Side-chain requirements of an antibody site on a helix-turn-helix protein

The site on this helix-turn-helix type 11 domain-containing protein, from a marine sediment metagenome, poses a mixed chemical problem. Its largely helical surface sets nonpolar side chains among acids, an arginine and a histidine, so a binder must cover hydrocarbon without leaving buried polar groups unpaired. All structures, and the effects of all swaps, are computed rather than measured.

Target sequence: MVTAVGSPVIAVLADLPHILGVGRENAMTGATLAARFGHRSDRAVRLAIRQLIDEGLPVASETTAPAGFFIANTQEEVDTYAKALRARLIEDAKRRRDFLRAAKQVKHPGQLPLI

Starting antibody Fv: VH: QVQLQQSGAELVKPGASVKLSCKASGYTFTSYNMYWVKQRPGQGLEWIGEIDPENGRTNFNEKFKSKATLTVDKSSSTAYMQLSSLTSEDSAVYYCTRMGGTAYWGQGTLVTVSA VL: DIQMTQSPASLSVSVGETVTITCRASENVGSVLAWYQQKQGKSPQLLVYAASYLADGVPSRFSGSGSGTQYSLKINSLQSEDFGSYYCQHRFRPPITFGGGTKLEIK

Here is the predicted structure of the unmutated complex.
Amino acid sequence: MVTAVGSPVIAVLADLPHILGVGRENAMTGATLAARFGHRSDRAVRLAIRQLIDEGLPVASETTAPAGFFIANTQEEVDTYAKALRARLIEDAKRRRDFLRAAKQVKHPGQLPLI
Amino acid sequence: QVQLQQSGAELVKPGASVKLSCKASGYTFTSYNMYWVKQRPGQGLEWIGEIDPENGRTNFNEKFKSKATLTVDKSSSTAYMQLSSLTSEDSAVYYCTRMGGTAYWGQGTLVTVSA
Amino acid sequence: DIQMTQSPASLSVSVGETVTITCRASENVGSVLAWYQQKQGKSPQLLVYAASYLADGVPSRFSGSGSGTQYSLKINSLQSEDFGSYYCQHRFRPPITFGGGTKLEIK
Repeated sequence: MVTAVGSPVIAVLADLPHILGVGRENAMTGATLAARFGHRSDRAVRLAIRQLIDEGLPVASETTAPAGFFIANTQEEVDTYAKALRARLIEDAKRRRDFLRAAKQVKHPGQLPLI
Repeated sequence: QVQLQQSGAELVKPGASVKLSCKASGYTFTSYNMYWVKQRPGQGLEWIGEIDPENGRTNFNEKFKSKATLTVDKSSSTAYMQLSSLTSEDSAVYYCTRMGGTAYWGQGTLVTVSA
Repeated sequence: DIQMTQSPASLSVSVGETVTITCRASENVGSVLAWYQQKQGKSPQLLVYAASYLADGVPSRFSGSGSGTQYSLKINSLQSEDFGSYYCQHRFRPPITFGGGTKLEIK
């Protein structure tokens, strides 16, 4: 048994909680984190972060400089990211509603006459 | 081929300071955090802290935050731990280690604090 | 801080027996848990990482399992080289903590 067979995500998971910076000012981009693991893309990092959040590690993200991921360490940091997540939920709900409204006139393929 | 070579045993007096070294070879020194672990005779393992050699950031076990200082020298791929205000409670073997999905440990440095 | 409670503290067993060592975390550690073996006078060596993945070169008689707060290391058909101390460790969030250890002795 070797670690390479286990997956890139598992290798990242084993180290990521101690590579991430604590606090907003110590945010690290997905690209920076990926480079620490020798990866060309941040896909394994993002999957590992999603799993860590599911398990109870409060990993937040920010798009303004310093951009990237960090472990939230204050109530303000938690509230800011939770608010950003809520805004995304609202926008997704609006998008779904608008899509369904736009799709109201999609015709059923079986409307052709039969002979 | 990864090696962590630690400095030799130390015999020191109470109240003094000691600086332990850990020379890394066989890998890119700045890509992995260096961890320090204490083991008293017949006792378990205690994490002291860690340092990111890329940027010098540290995390400490609160118990050791005022006891230990962690530094690195990138040019020699060497990590250092200074222990201050030594007491008999500081007598132990100290390990440097690179943890994760692969792990490498130094051979340990015995520190003996004796009057 | 997450405390790791490891049991038993010691075991006296014979070659060929199967052993299970347990580790309980005071809160979820998200399977970011490792097991180390330390032989007398030697540095610790990694056996298992991420709860259930064997480190390179570790014999298949070792296996890790568990999730959440409960984890186990199982050693099937003990060999003479398996005697020593075993430690669990989480790295889910700072601070890193180790279990108190299990000393595995020959009966």

Numbering is sequential along each chain, and antibody residues are marked heavy or light. Each mutant is made from, and compared with, the current lead, initially the starting design.

Light Gly30Leu is predicted to weaken binding greatly. The glycine, in CDR-L1, only grazes target Leu13 and Glu55, and the mutant has no reliable bound structure. The position may lack room for a side chain, or the loop may need glycine's backbone freedom.

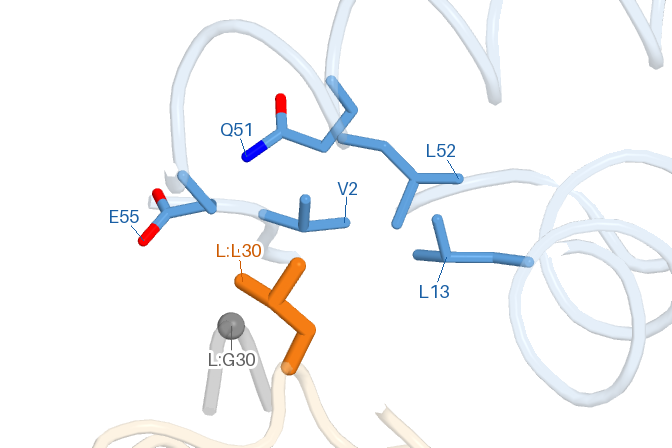
Light Gly30Leu near target Leu13, Leu52 and Glu55, with the old side chain gray, the new one orange and target residues blue. Here and below, any dashes link polar atoms that lie close in one sampled model; only those that persist from model to model count as bonds in the text.

The verdict on light Gly30Asp/Asp56Asn is sharply reduced predicted binding. No dependable complex emerges. Light Asp56 has no steady target contact, so suspicion falls on light position 30, which again gains a side chain, here an acid near target Glu55. The two swaps are not separated, however.

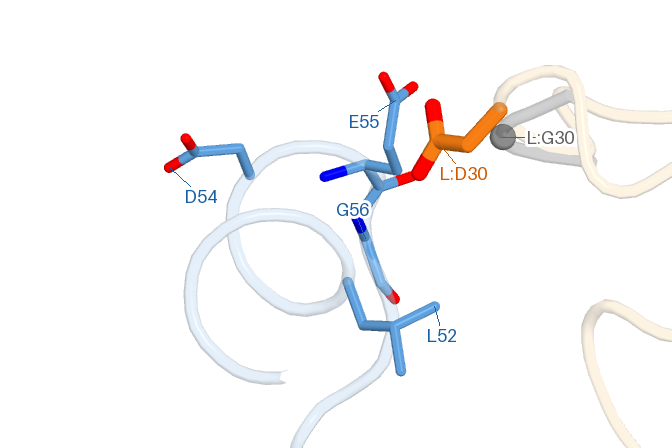
Light Gly30Asp, laid onto the earlier design's pose, near target Asp54 and Glu55.

The heavy Ser31Ile and light Leu54Ala changes together seem to do little to predicted binding. Heavy residue 31 hydrogen-bonds to target Arg36 through its backbone, so isoleucine keeps that bond while adding some packing. Light residue 54 only brushes the target's N-terminal stretch either way. Neither swap is retained.

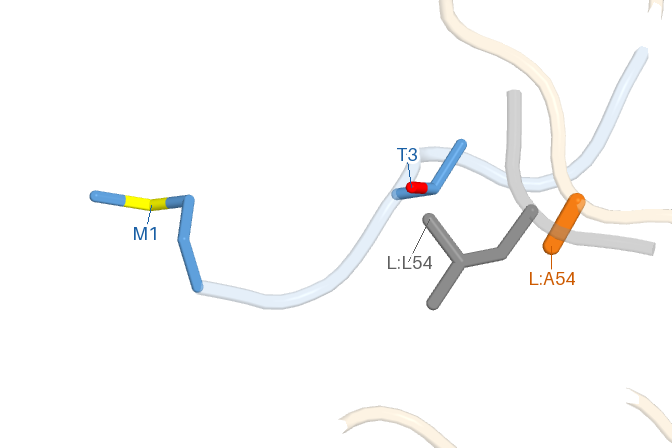
Light Leu54Ala near target Met1 and Thr3.

Heavy Glu50Val with light Tyr53Lys is expected to weaken binding severely. Heavy Glu50 hydrogen-bonds to and rests against target His18, while light Tyr53 covers target Gly6 and Ile10. Valine cannot make that side-chain bond, and lysine brings charge to a nonpolar patch. Either could explain why the mutant cannot be placed with confidence.

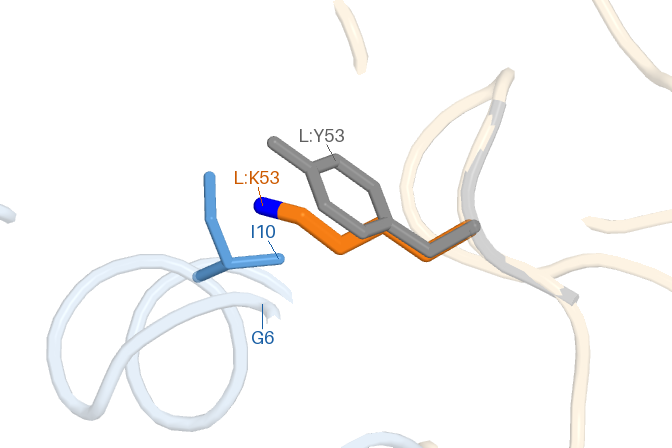
Light Tyr53Lys, laid onto the earlier design's pose, near target Gly6 and Ile10.

For light Asp56Gly, the computed verdict is essentially unchanged binding. Neither residue makes steady contact with the target, so this CDR-L2 acid appears dispensable. The starting design remains the current lead.

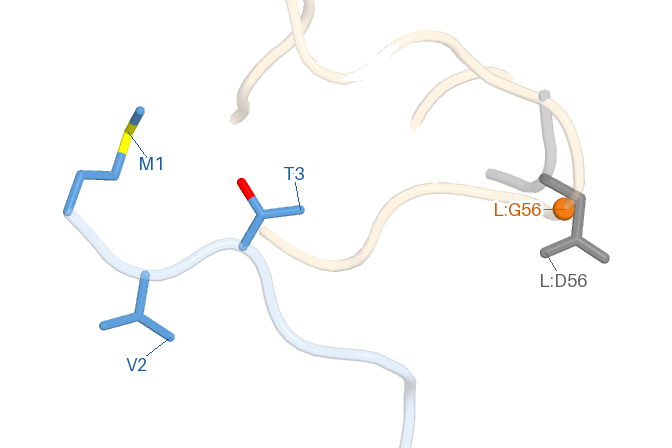
Light Asp56Gly near target Met1, Val2 and Thr3.

The heavy Tyr32Glu and light Asp56Asn pair seems to hurt predicted binding badly, leaving no convincing complex. Since light position 56 tolerates glycine, the heavy swap is the likelier cause. Heavy Tyr32 hardly touches target Arg36, so direct contacts do not explain the loss; its ring may instead support CDR-H1.

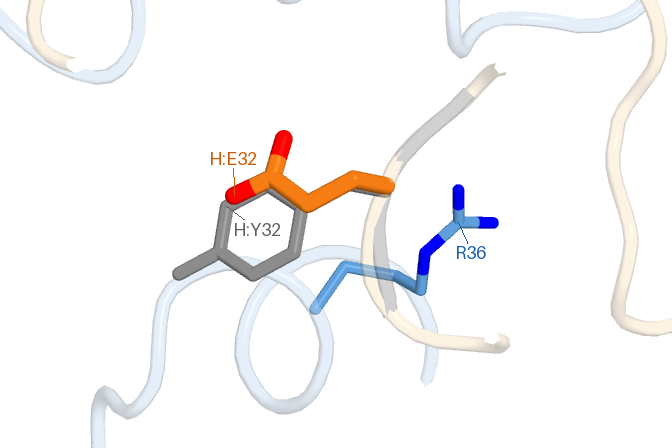
Heavy Tyr32Glu near target Arg36.

Light Asp56Gly/Phe92Tyr is predicted to weaken binding greatly, and its placement becomes uncertain. The first swap is neutral alone, which implicates the second. Light Phe92, in CDR-L3, lies against target Leu52, Glu55, Gly56 and Leu57. Tyrosine may push a hydroxyl into this largely nonpolar patch with no partner to replace the water it loses.

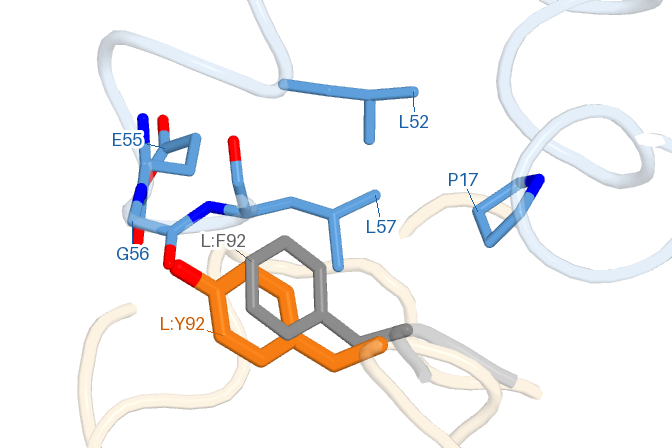
Light Phe92Tyr, laid onto the earlier design's pose, near target Leu52, Glu55, Gly56 and Leu57.

The verdict on heavy Met99Phe with light Tyr49Leu is improved predicted binding. In CDR-H3, methionine just reaches target Asp15, whereas phenylalanine packs against both Ala14 and Asp15. The light framework leucine gives up tyrosine's packing on target Ile10, only skimming it and Ala14. Better coverage of the helix by the new ring is a plausible cause, though neither swap is tested alone. This mutant becomes the current lead.

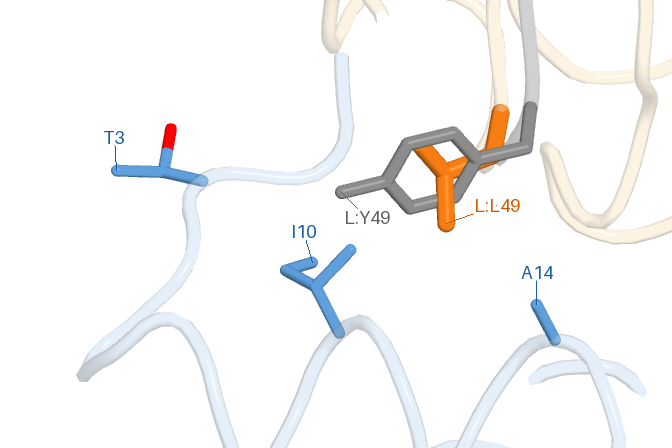
Light Tyr49Leu near target Ile10 and Ala14.

The light Ser31Gly change seems to make no real difference to modelled binding. This CDR-L1 position has no lasting target contact in either form. Elsewhere, heavy Arg57 stops packing on target Asn26 at no evident cost. The swap is not kept.

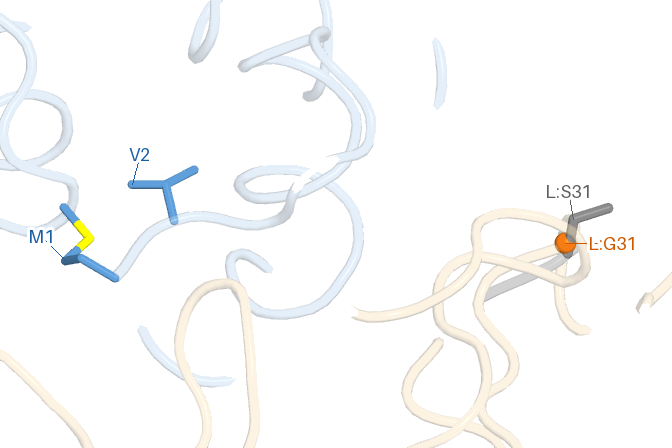
Light Ser31Gly near target Met1 and Val2.

Heavy Asn59Asp with light Ile96Tyr is expected to weaken binding sharply. Heavy Asn59 makes no steady contact, but light Ile96 is among the residues that enclose target His18. The mutant yields no reliable complex. Tyrosine may crowd the histidine, although the added heavy-chain charge could also contribute.

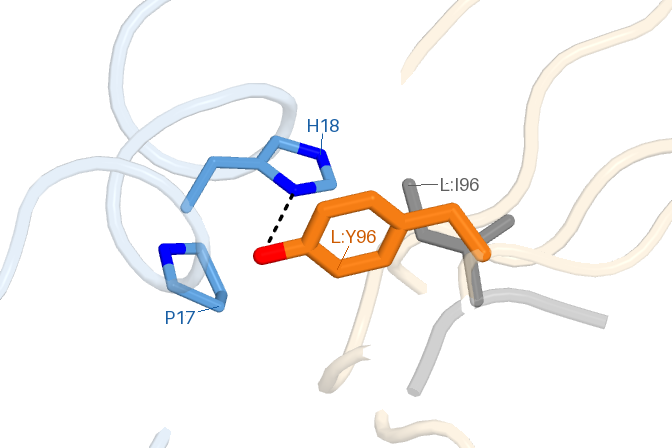
Light Ile96Tyr near target Pro17 and His18.

For heavy Phe99Glu, the verdict is greatly reduced predicted binding. The ring that covers target Ala14 and Asp15 gives way to a carboxylate, and no trustworthy bound structure remains. Repulsion from Asp15 and the cost of burying a charge are likely reasons, consistent with uncharged methionine and phenylalanine both being accommodated.

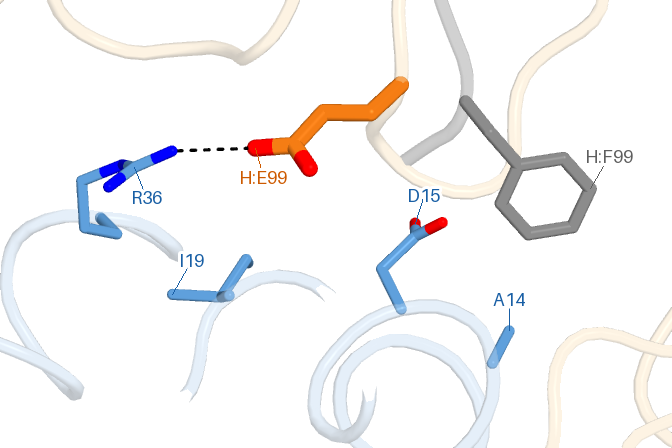
Heavy Phe99Glu near target Ala14 and Asp15.

The heavy Gly100Arg change seems to help predicted binding. Glycine scarcely meets target Asp15, whereas arginine forms a salt bridge with it, packs against it and target Phe37, and hydrogen-bonds to the backbone of target Arg36. These gains apparently outweigh the nearby positive charge of Arg36. Heavy Asn33 loses its bond to Arg36 and heavy Phe99 its packing on Asp15, while heavy Arg57 moves to the backbone of target residues 18 to 20. The mutant becomes the current lead.

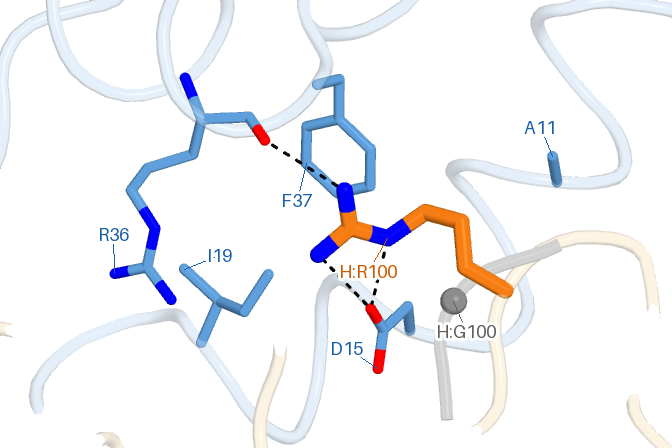
Heavy Gly100Arg near target Asp15, Arg36 and Phe37.

Heavy Tyr32Phe is predicted to have no appreciable effect on binding. Both rings make only glancing contact with target Arg36. The hydroxyl thus appears unnecessary, and the contrast with the glutamate mutant suggests that an uncharged ring suits this position. The current lead keeps tyrosine.

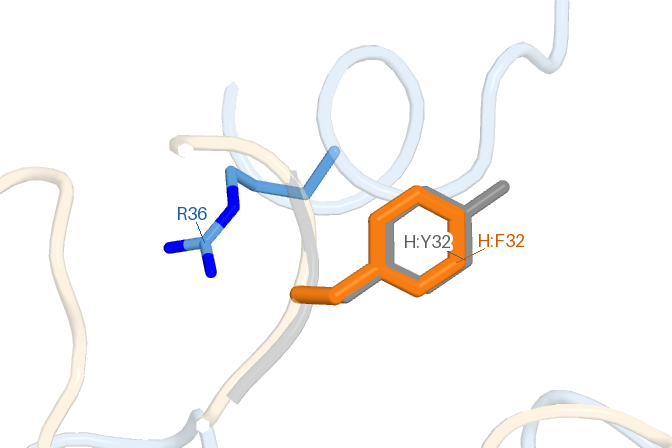
Heavy Tyr32Phe near target Arg36.

The computed verdict on light Phe92Trp/Ile96Val is roughly unchanged binding. Tryptophan covers the same target residues as phenylalanine, while the shorter valine draws back from target His18. A few neighbouring contacts lapse, including the bond from light Asn28 to the target Glu55 side chain. Tolerance of tryptophan suggests that tyrosine's problem at light position 92 is its hydroxyl rather than bulk alone. Neither swap is carried forward.

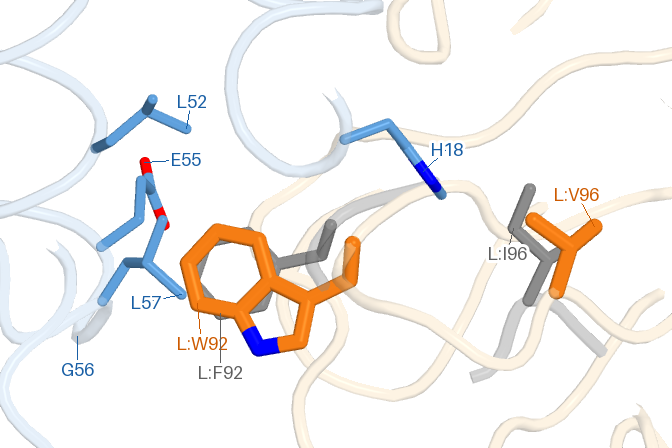
Light Phe92Trp/Ile96Val near target His18, Leu52, Glu55, Gly56 and Leu57.

The heavy Tyr35His/Asp52Ser change seems to hurt predicted binding. In the current lead, heavy Tyr35 hydrogen-bonds to target Asp15 and packs on His18, and heavy Asp52 forms a salt bridge with target Arg36. Neither replacement keeps these interactions. The antibody shifts, and heavy Ser31, Asn33 and Glu50 lose hydrogen bonds to the target. Heavy Glu54 picks up a salt bridge to Arg36, apparently without making up the deficit.

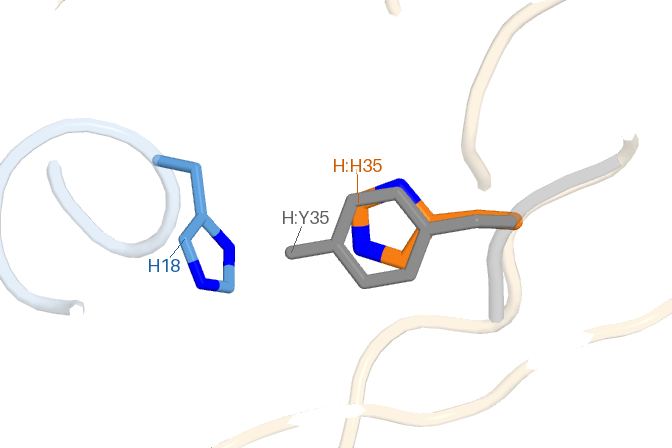
Heavy Tyr35His near target His18, with the old binder laid onto the new pose.

Heavy Gly101Asp with light Ala50Leu is predicted to improve binding. Light Ala50, in CDR-L2, packs against target Ile10, and leucine extends that contact to Leu13 and Ala14, a nonpolar stretch of helix. Heavy residue 101 stays marginal, grazing target Ala11. Heavy Thr30 also gains a backbone bond to target Arg36, and heavy Arg57 returns to target Asn26. The leucine offers the more direct explanation, but its share is not isolated. Both swaps enter the current lead.

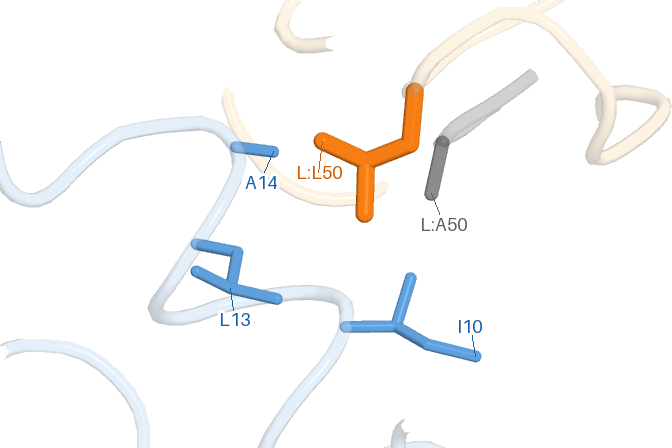
Light Ala50Leu near target Ile10, Leu13 and Ala14.

The verdict on heavy Phe99Leu with light Gly30Asp is far weaker predicted binding, with no credible complex. The mutant removes the ring on target Ala14 and again puts an acid near target Glu55. Because every replacement of light Gly30 accompanies a large loss, this result says little about leucine at heavy position 99.

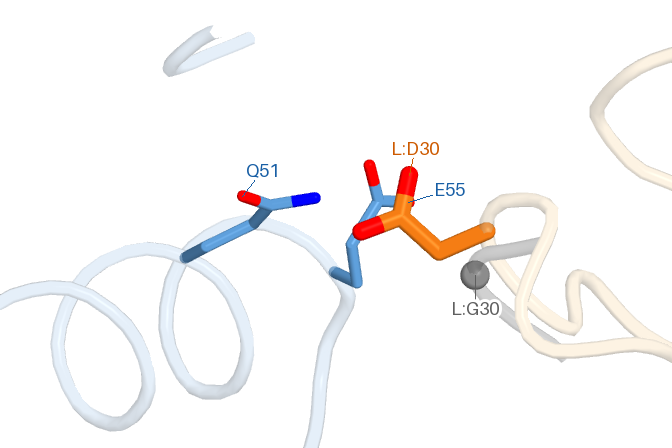
Light Gly30Asp, laid onto the earlier design's pose, near target Gln51 and Glu55.

The heavy Asp52Thr/Arg100Ala change seems to hurt predicted binding greatly. Two salt bridges disappear together, from heavy Asp52 to target Arg36 and from heavy Arg100 to target Asp15. Alanine also forfeits packing on target Ala11 and Phe37, and heavy Ser31 loses its backbone bond to Arg36. Both charge pairs probably matter, although their separate costs are unresolved.

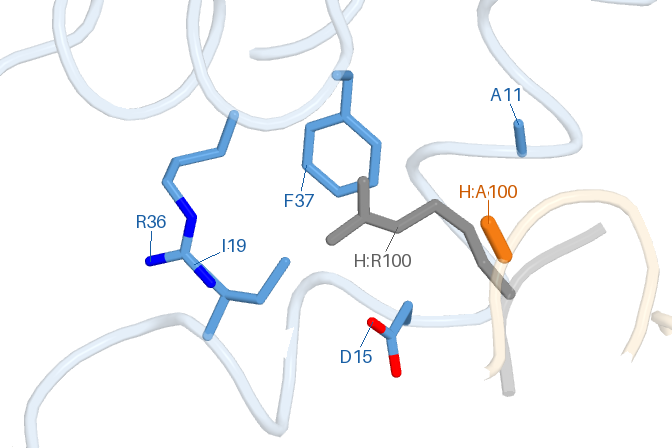
Heavy Arg100Ala near target Ala11, Asp15, Arg36 and Phe37.

The best design overall carries heavy Met99Phe/Gly100Arg/Gly101Asp and light Tyr49Leu/Ala50Leu. It is predicted to bind far better than the starting design, with a confidently modelled interface.

Final Fv: VH: QVQLQQSGAELVKPGASVKLSCKASGYTFTSYNMYWVKQRPGQGLEWIGEIDPENGRTNFNEKFKSKATLTVDKSSSTAYMQLSSLTSEDSAVYYCTRFRDTAYWGQGTLVTVSA VL: DIQMTQSPASLSVSVGETVTITCRASENVGSVLAWYQQKQGKSPQLLVLLASYLADGVPSRFSGSGSGTQYSLKINSLQSEDFGSYYCQHRFRPPITFGGGTKLEIK

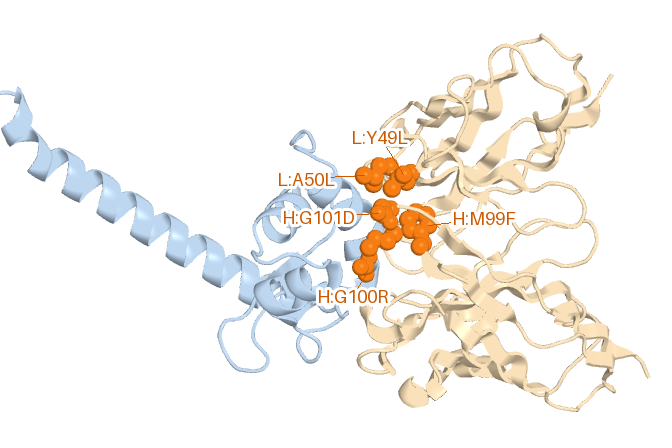
The whole final complex, with the target pale blue, the binder pale orange and side chains that differ from the start as orange spheres.

The predictions favor a binder that pairs the charges at this site. Target Asp15 takes salt bridges from heavy Arg100 and light Arg91 and a hydrogen bond from heavy Tyr35; the arginine at heavy position 100 is the only gain traced to a single swap. Target Arg36 is best met by an acid at heavy position 52, supported by the backbone of heavy Thr30 and Ser31. Target His18 sits in a close enclosure, with hydrogen bonds from heavy Glu50 and the light Arg91 backbone and packing from heavy Tyr35 and light Pro94 and Ile96.

Around this polar core, the predictions favor nonpolar cover: light Leu50 and Tyr53 and heavy Phe99 over target Ile10, Leu13 and Ala14, and phenylalanine or tryptophan at light position 92 over target Leu52 and Leu57. They disfavor replacing light Gly30, placing an acid at heavy position 99, and adding a hydroxyl to light Phe92. On evidence from paired swaps only, they also argue against an acid at heavy position 32, a bulky ring at light position 96, and removing the polar partners of target His18 and Arg36.